# Binding the strand edges of a glutamate synthase C-terminal domain

The surface covered by this 65-residue minibinder lies near the N-terminus of its target, a bacterial glutamate synthase alpha subunit C-terminal domain-containing protein. It consists of a short β-strand, its flanking loops and a neighboring loop segment. All structures and effects on binding described here come from computation, not experiment.

Target sequence: MNGGRIVIKNDSDFAFNDNRTILAGNTCLYGATGGEVYVSGSVGERFGVRNSGAKAVIEGAGDHCCEYMTGGHITVLGDVGLNFAAGMTGGFAYVLDEDRTFFDKCNRGLVGLERITTEEMQPHRKHLKEILSNHYKFTNSQKAKEILEDFDKFESNFWLVIPAASNIQDLLKATTANAA

Starting binder: QLSPDVREEDTLPITVAYPFPDLDIPLVKRALFEKRIPEGETILEFTNPKSGEVVKITIEVVFNN

The two are predicted to dock like this:
């Protein structure tokens, strides 16, 4: 996947969701160099493995999400499996951790975890809101709608997952610096 | 829904999962299947074999523009 957009959503009138409804497997983003993915539901194991430039929003994941990621970014609005971000050397992730279980699920060998609530993180909060707005626009995600309607309620539950060698300000420059 | 006149190189391989988390059988690992999805909208319908519940999954693909 080198560019373009994939949208996967549950269009059933009655089944919103619990975050355990798996809509897509792990191979959508394996080795992706670009493009966008929006899933209004969970994905399987190894989502985003070796991603090098794609951007994604998902509402839950299995084990090994973002393993060996080198670029792009992934936003997770729900539970993840074990070994999150193992071997991740580039890109970043936003993870909503409402039950405070994420810290022990993340492989912190090469990444650190930052909160997004401080003054210097305002550009990341703005970026996350833009991501969520697009996710809602494309999927009608109820989870995105809830977060956007009361972002202050949710902001303390987000982690920024960042490679230890990365500078927080430079992450957004790489995301927005689509040189013509 | 790959039509006969859509070439394989004009599709994306997307792994799709059955959207029924209550399915506790050995087939869970085989509930993932690959579907070649063309540009545009594809609607997949799944029926829960236990409950009869029907779930519609919409996949929209826009190639590079």
């Amino acid at each position: 996947m080198n560019g373009g957009r994939i949208v996967i959503k549950n269009d059933s009138d009655f089944a919103f969701n619990d975050n355990r409804t798996i809509l897509a497997g792990n191979t959508c983003l394996y080795g992706a160099t670009g493009g966008e993915v929006y899933v209004s539901g969970s994905v399987g194991e190894r989502f985003g493995v070796r991603n090098s430039g794609a951007k994604a929003v998902i509402e839950g994941a299995g084990d090994h999400c973002c393993e060996y990621m080198t670029g792009g970014h992934i936003t997770v609005l729900g539970d993840v499996g074990l070994n999150f971000a193992a071997g991740m050397t580039g890109g970043f992730a936003y993870v909503l951790d409402e039950d405070r279980t994420f810290f022990d699920k993340c492989n912190r060998g090469l990444v650190g975890l930052e909160r997004i609530t401080t003054e210097e993180m305002q550009p990341h909060r703005k970026h996350l809101k833009e991501i969520l707005s697009n996710h809602y626009k494309f999927t009608n995600s109820q989870k995105a709608k809830e977060i956007l309607e009361d972002f202050d309620k949710f902001e303390s539950n987000f982690w920024l997952v960042i490679p230890a060698a990365s500078n927080i300000q430079d992450l957004l420059k790489a995301t927005t610096a689509n040189a013509a | 829904q790959l039509s006969p006149d859509v070439r394989e190189e004009d599709t994306l391989p997307i792994t799709v999962a059955y959207p029924f988390p209550d399915l506790d059988i050995p087939l869970v690992k085989r509930a993932l299947f690959e579907k070649r999805i063309p540009e545009g909208e594809t609607i997949l319908e799944f029926t829960n074999p236990k409950s009869g519940e029907v779930v519609k999954i919409t996949i929209e693909v826009v190639f590079n523009n």

Binder strand 4 pairs with the target backbone, hydrogen bonding from Lys56, Thr58, Glu60 and Val62 to target Asp11, Lys9, Val7 and Arg5, respectively. On strand 1, Leu12 and Ile14 rest against target Ile6, Thr15 meets target Gly25 and Thr27, and Ala17 lies on target Ile22.

Each design mutates the template, meaning the best binder so far. Residues belong to the binder unless identified as the target's.

## Strands 1 and 4 at the target's edge

The first design combines Val62Ile and Phe63Trp. Val62 both pairs with and leans on target Arg5, while Phe63, in the following loop, grazes target Gly4. In predicted binding, the pair is a step backward from the template. Ile62 keeps the backbone bond but loses the packing, and Trp63 adds no contact. The extra bulk may fit poorly, though neither mutation can be singled out.

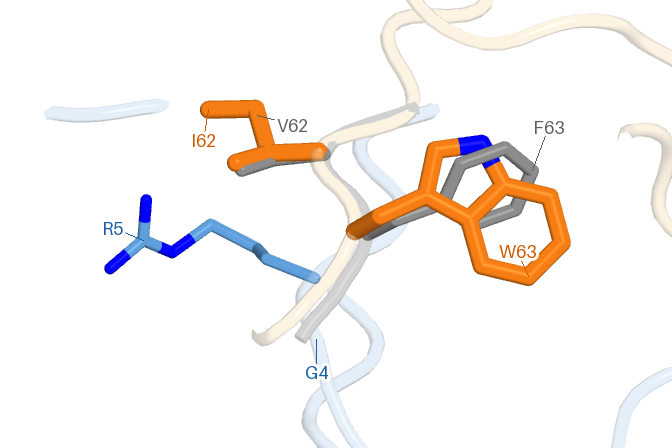
Val62Ile and Phe63Trp beside target Gly4 and Arg5, with old side chains in gray, new ones in orange and target residues in blue. Only one of the repeated predictions is pictured each time, with dashes for its possible hydrogen bonds; the description keeps to bonds found in a majority of the models.

Val16Ser changes a strand 1 residue that only brushes target Leu23. The resulting binder is predicted to underperform the template by a wide margin, and it cannot be placed reliably on the target. Valine favors β-structure and offers a nonpolar surface, so its role may be to support strand 1.

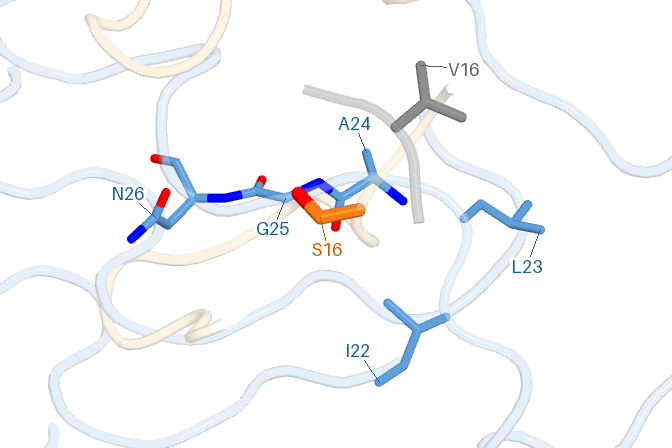
Val16Ser, overlaid on the template's pose, alongside target residues Ile22 through Asn26.

Val55Met lengthens a strand 4 side chain in marginal contact with target Asn10 and Ser12. It leaves the modelled hold on the target about as it was. Met55 settles against target Asn10, apparently to little benefit, and the template keeps valine.

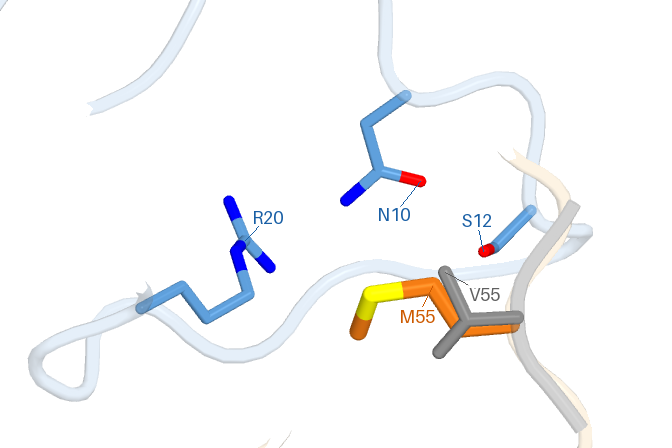
Val55Met near target Asn10, Ser12 and Arg20.

Lys56Arg and Ile57Glu come next. Lys56 bonds through its backbone to target Asp11 and Ser12, and Ile57 sits against target Asn10 and Leu23. Together, these mutations are predicted to strongly disfavor binding, and no dependable bound arrangement emerges. The cost of burying a carboxylate beside a leucine is a plausible cause, but the arginine may contribute.

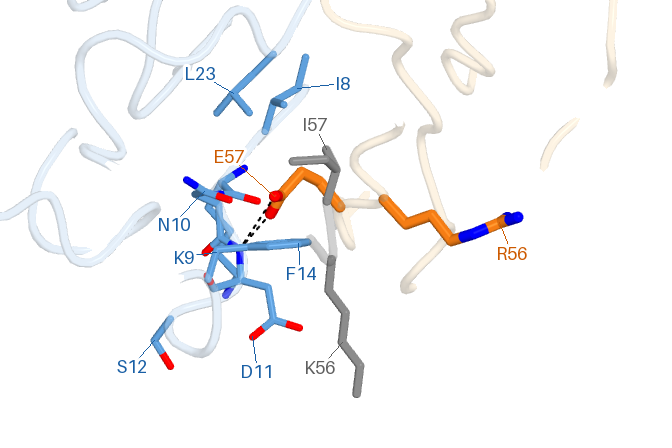
Lys56Arg and Ile57Glu with target Ile8 through Ser12, Phe14 and Leu23.

Leu12Phe places an aromatic ring where strand 1 meets target Ile6. The computed consequence is weakened binding. Phe12 touches target Met1 and Ile6, and Val61 also gains target Ile6. However, Ile14 moves from target Ile6 to target Ile8, and Ile57 leaves target Asn10, suggesting that the ring disturbs the fit of other side chains.

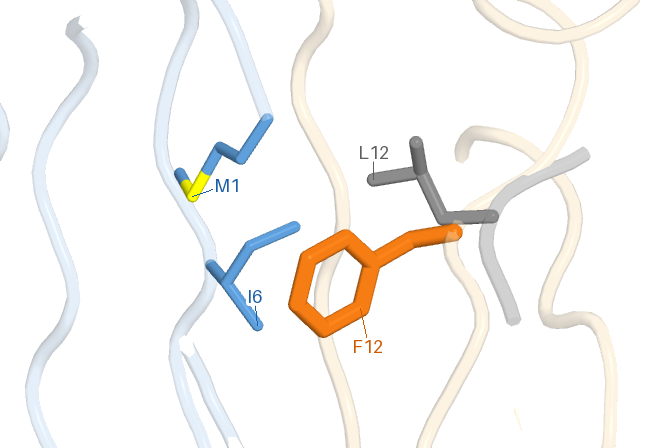
Leu12Phe beside target Met1 and Ile6.

## The middle of strand 4 and the periphery

Ile25Glu adds a charge at a loop position with no lasting target contact. For predicted binding, it is neither a gain nor a loss. Glu25 also stays clear of the target, which probably explains the tolerance, although Val55 picks up target Phe14. The starting binder remains the template.

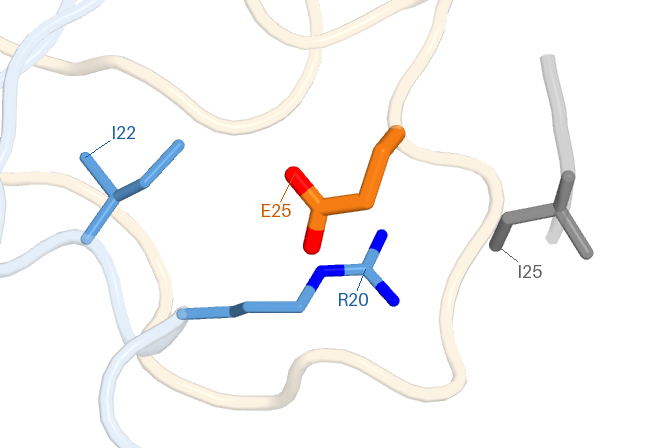
Ile25Glu, with the template overlaid on the new pose and target Arg20 and Ile22 drawn.

Glu60Lys reverses the charge of the residue whose backbone pairs with target Val7. This binder is predicted to outbind the template, and replaces it. The pairing persists while strand 1 adjusts: Thr15 transfers its backbone bond and packing from target Gly25 to target Ala24, Ala17 gains target Thr21, and Ile14 loses target Ile6. The new seating may help, but the contacts of Lys60 itself do not explain the gain.

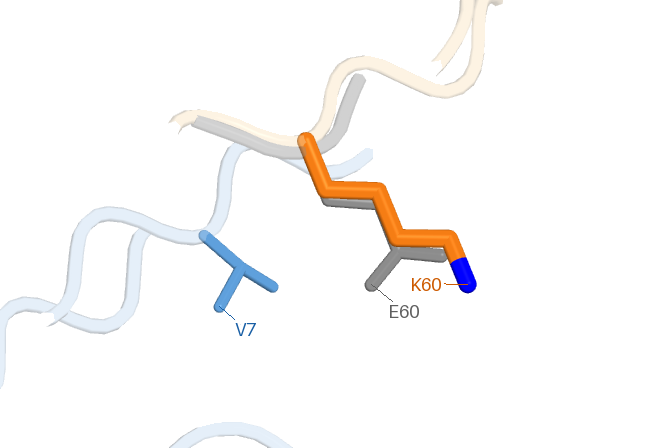
Glu60Lys opposite target Val7.

Thr42Val and Glu53Gln are combined with the reversion Lys60Glu. Thr42, on strand 3, has no stable target partner, Glu53 on strand 4 forms a salt bridge with target Arg20, and Lys60 pairs with target Val7. The mutations leave the predicted hold much looser. Gln53 lies against target Phe14 and Phe16 instead, and the binder shifts, returning Thr15 to target Gly25. Losing the salt bridge may compound the cost of the reversion.

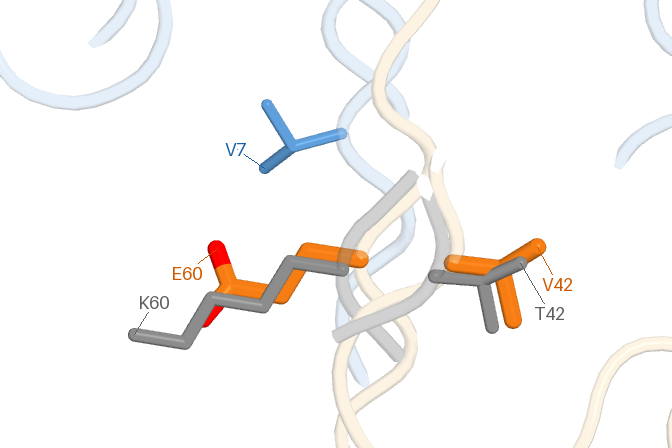
Lys60Glu and Thr42Val, shown with target Val7.

Another design joins Lys60Glu, opposite target Val7, to Gln1Asn at the N-terminus and Ile43Thr on strand 3, both sites without regular target contact. In the model, this combination disfavors binding. Asn1 and Thr43 remain unengaged, and Thr15 again slips from target Ala24 to target Gly25. Undoing the earlier lysine substitution could be enough to account for the decline.

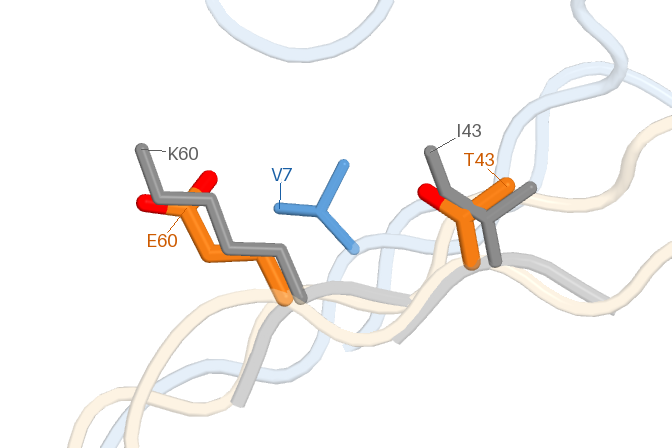
Lys60Glu and Ile43Thr, shown with target Val7.

## Around the target's Arg20 loop

Ala17Leu, Leu27Ala and Glu53Arg are introduced together. Ala17 nestles against target Thr21, Ile22 and Leu23, sharing a backbone bond with that isoleucine. Leu27, on strand 2, skims target Glu45, and Glu53 bridges to target Arg20. The expected consequence is greatly weakened binding, with no trustworthy pose. Leucine may crowd a close backbone approach, and Arg53 may repel target Arg20, but the effects cannot be separated.

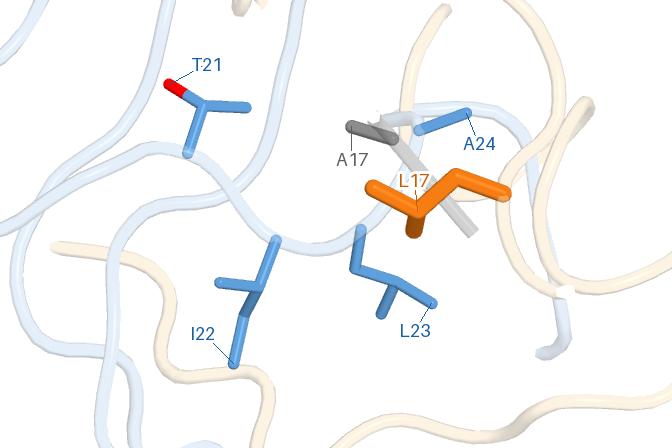
Ala17Leu, overlaid on the template's pose, with target Thr21 through Ala24.

Pro19Arg accompanies Lys60Glu. Pro19, in the loop after strand 1, makes a backbone hydrogen bond to target Arg20, while Lys60 pairs with target Val7. In predicted binding, this is a large improvement, and it becomes the template. Arg19 only grazes target Arg20, Glu60 forms a salt bridge with target Lys9, and Val61 and Val62 gain packing against target Ile6 and Arg5, respectively.

This design differs from the starting binder only by Pro19Arg, so that mutation accounts for its advantage over the start. With so little direct contact, the benefit may come from a loop that lets the strands seat better.

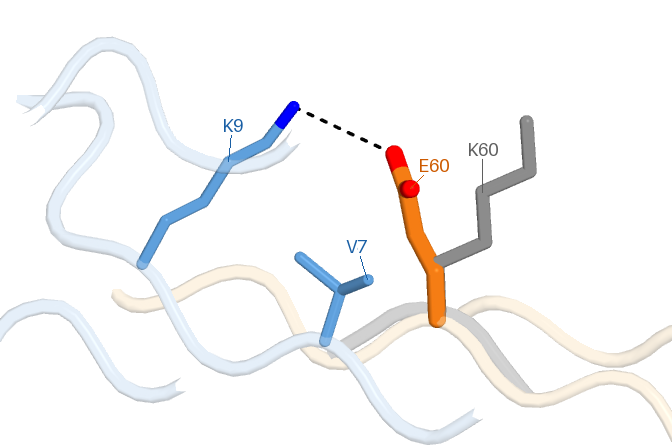
Lys60Glu beside target Val7 and Lys9.

## Along the paired strand and beyond its edges

The next design carries Pro21Ile, Glu60Gln and Val62Phe. Loop residue Pro21 lightly touches target Asn19, Glu60 bridges to target Lys9, and Val62 leans on target Arg5. This binder is computed to fall far short of the template. The backbone bonds at positions 60 and 62 survive, but the salt bridge and the packing on target Arg5 disappear, and Ile21 finds no steady partner. Any of these losses could contribute.

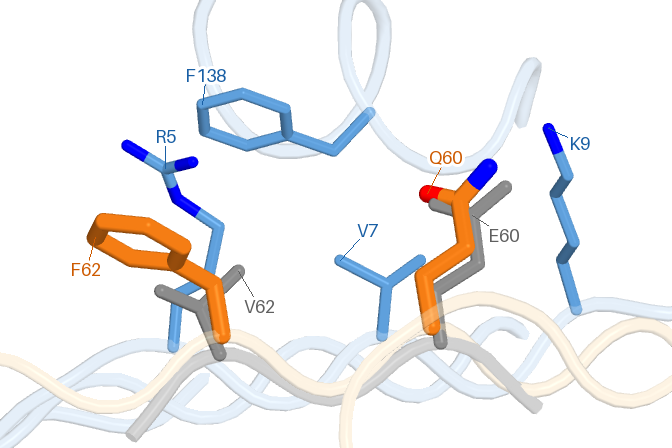
Glu60Gln and Val62Phe with target Arg5, Val7, Lys9 and Phe138.

Val54Leu, Ile57Leu and Val62Leu all fall on strand 4, where the old residues respectively brush target Ser12, rest on target Asn10 and lean on target Arg5. They leave the modelled grip far looser. The contacts do not explain this, since they persist and Leu57 even adds target Ile22. All three mutations remove β-branching, which may make the strand less inclined to stay extended.

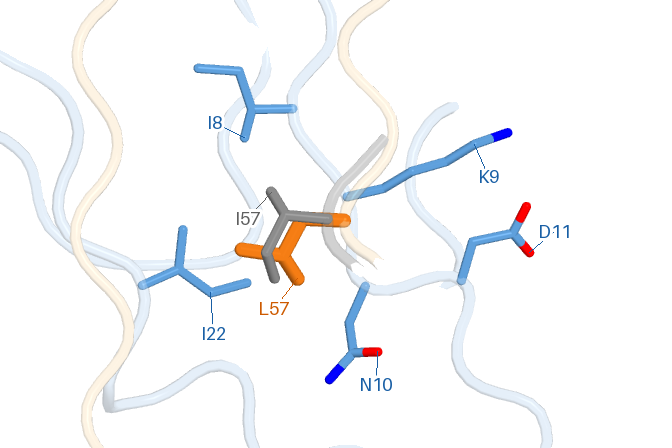
Ile57Leu among target Ile8 through Asp11 and Ile22.

Gln1Asn and Lys29Gly alter the N-terminus and strand 2, at sites with no persistent target contact. Their predicted influence on binding is about neutral. Val62 loses its packing on target Arg5, but neither new residue engages the target, which probably explains the tolerance. The template is unchanged.

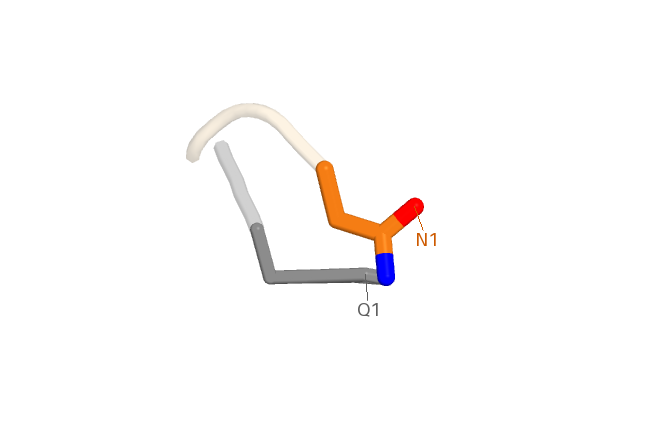
Gln1Asn, with the template overlaid on the new pose and no target residue near enough to draw.

Glu60Pro replaces the residue that pairs with target Val7 and bridges to target Lys9. The predicted result is sharply weakened binding. The binder adopts a different pose, with Pro60 against target Ala24 and Gly25. Proline lacks an amide hydrogen and constrains the backbone, so it likely breaks the strand pairing.

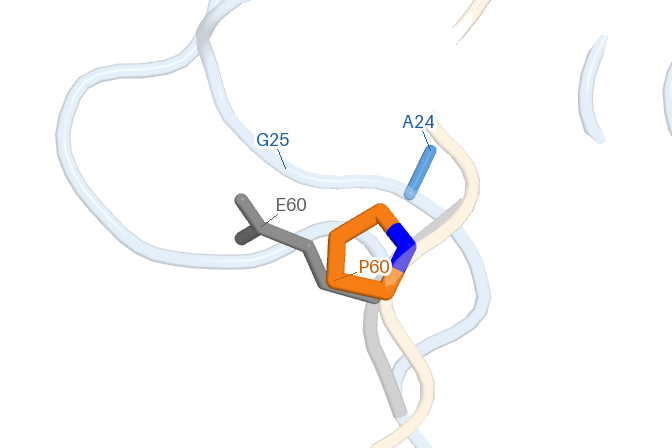
Glu60Pro with target Ala24 and Gly25, the template overlaid on the new pose.

Val16Leu, Ile57Val and Asn64Arg span both contact strands and the tail. Val16 skims target Ile22 and Leu23, Ile57 rests on target Asn10, and Asn64 just reaches target Gly3 and Gly4. In computed binding, this is a long step backward. Leu16 meets target Ile8 and Arg64 lies on both glycines, but Val57 makes only glancing contact, and packing on target Arg5 and Ile6 is lost at Leu12, Val61 and Val62. Redistributing bulk between the strands may unseat them.

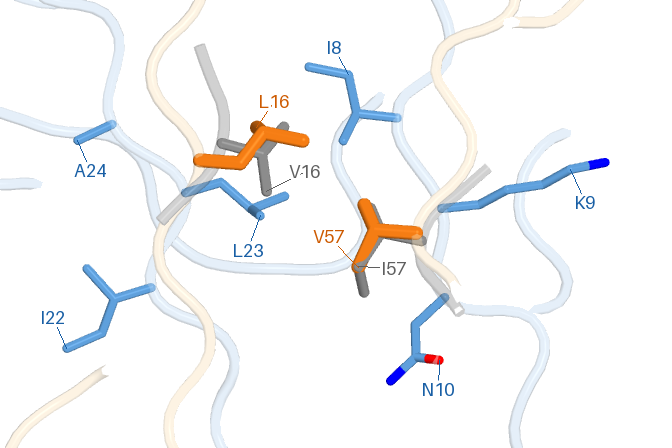
Val16Leu and Ile57Val with target Ile8 through Asn10 and Ile22 through Ala24.

Thr42Val and Ile43Thr, at strand 3 sites without steady target contact, now join Glu60Ile, which replaces the partner of target Val7 and Lys9. This binder is expected to outbind the template, and all three mutations carry forward. Ile60 keeps the backbone bond without the salt bridge, Thr58 gains packing on target Asp11, and Val62 loses its packing on target Arg5. Isoleucine's preference for β-structure may help, as may an indirect effect of strand 3.

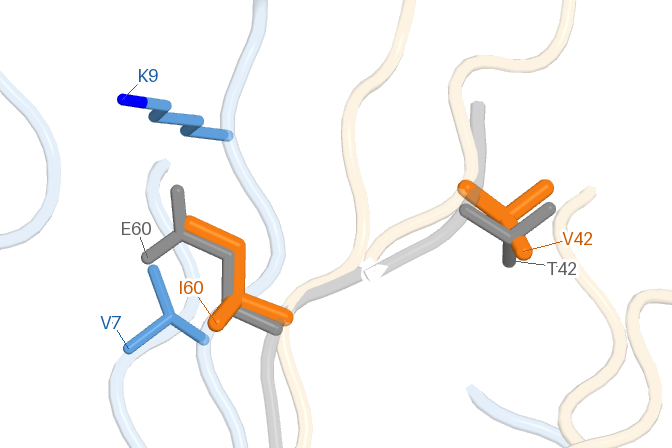
Glu60Ile and Thr42Val, shown with target Val7 and Lys9.

Thr11Leu changes a strand 1 residue with no regular target partner, while Ile60Glu restores glutamate opposite target Val7. The pair leaves the predicted hold essentially as it was, and is not adopted. Leu11 stays unengaged and the salt bridge to target Lys9 returns, but Thr15 and Ala17 lose their backbone bonds to target Ala24 and Ile22. These changes may offset one another.

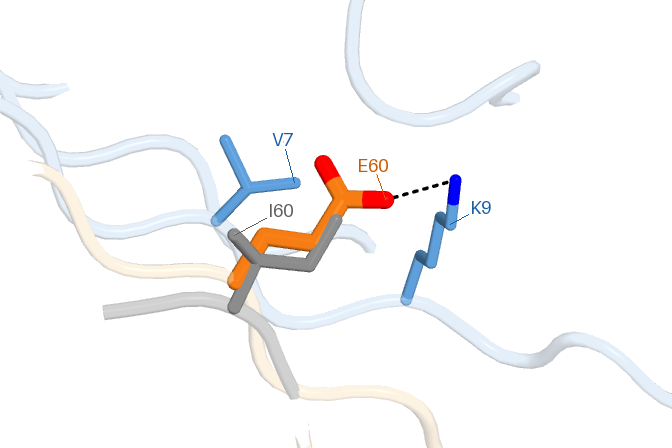
Ile60Glu beside target Val7 and Lys9.

## The interface as a whole

The best design carries Pro19Arg, Thr42Val, Ile43Thr and Glu60Ile. It is predicted to bind far better than the starting binder, and its interface is modelled with confidence.

Final binder: QLSPDVREEDTLPITVAYRFPDLDIPLVKRALFEKRIPEGEVTLEFTNPKSGEVVKITIIVVFNN

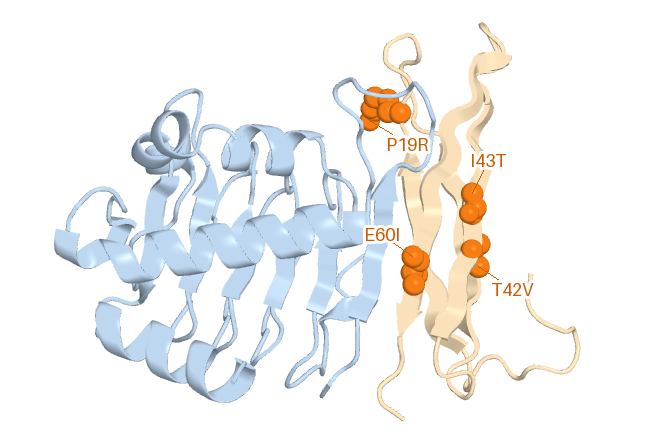
The final complex, with the target in pale blue, the binder in pale orange and side chains that differ from the start as orange spheres.

The predictions favor a binder that offers this target two backbone edges. On strand 4, positions 56, 58, 60 and 62 pair with target Asp11, Lys9, Val7 and Arg5. On strand 1, Thr15 and Ala17 pair with target Ala24 and Ile22. Nonpolar β-branched side chains supply much of the packing: Ile14 and Val61 on target Ile6, Ile59 on target Ile8, and Ile57 on target Asn10.

They also favor leucine over phenylalanine at 12, valine at 16, and arginine over proline at 19. Position 60 appears to need its backbone bond more than any particular charge, since lysine, glutamate and isoleucine each occur in a template. Evidence from combined mutations, and thus less certain, supports keeping a small alanine at 17, glutamate at 53 near target Arg20, isoleucine at 57 and valine at 62.

The changes to avoid, according to the predictions, are proline at 60 and serine at 16 and, more tentatively, a charge at 57, extra bulk at 17 or 62, and the loss of several β-branched residues along strand 4.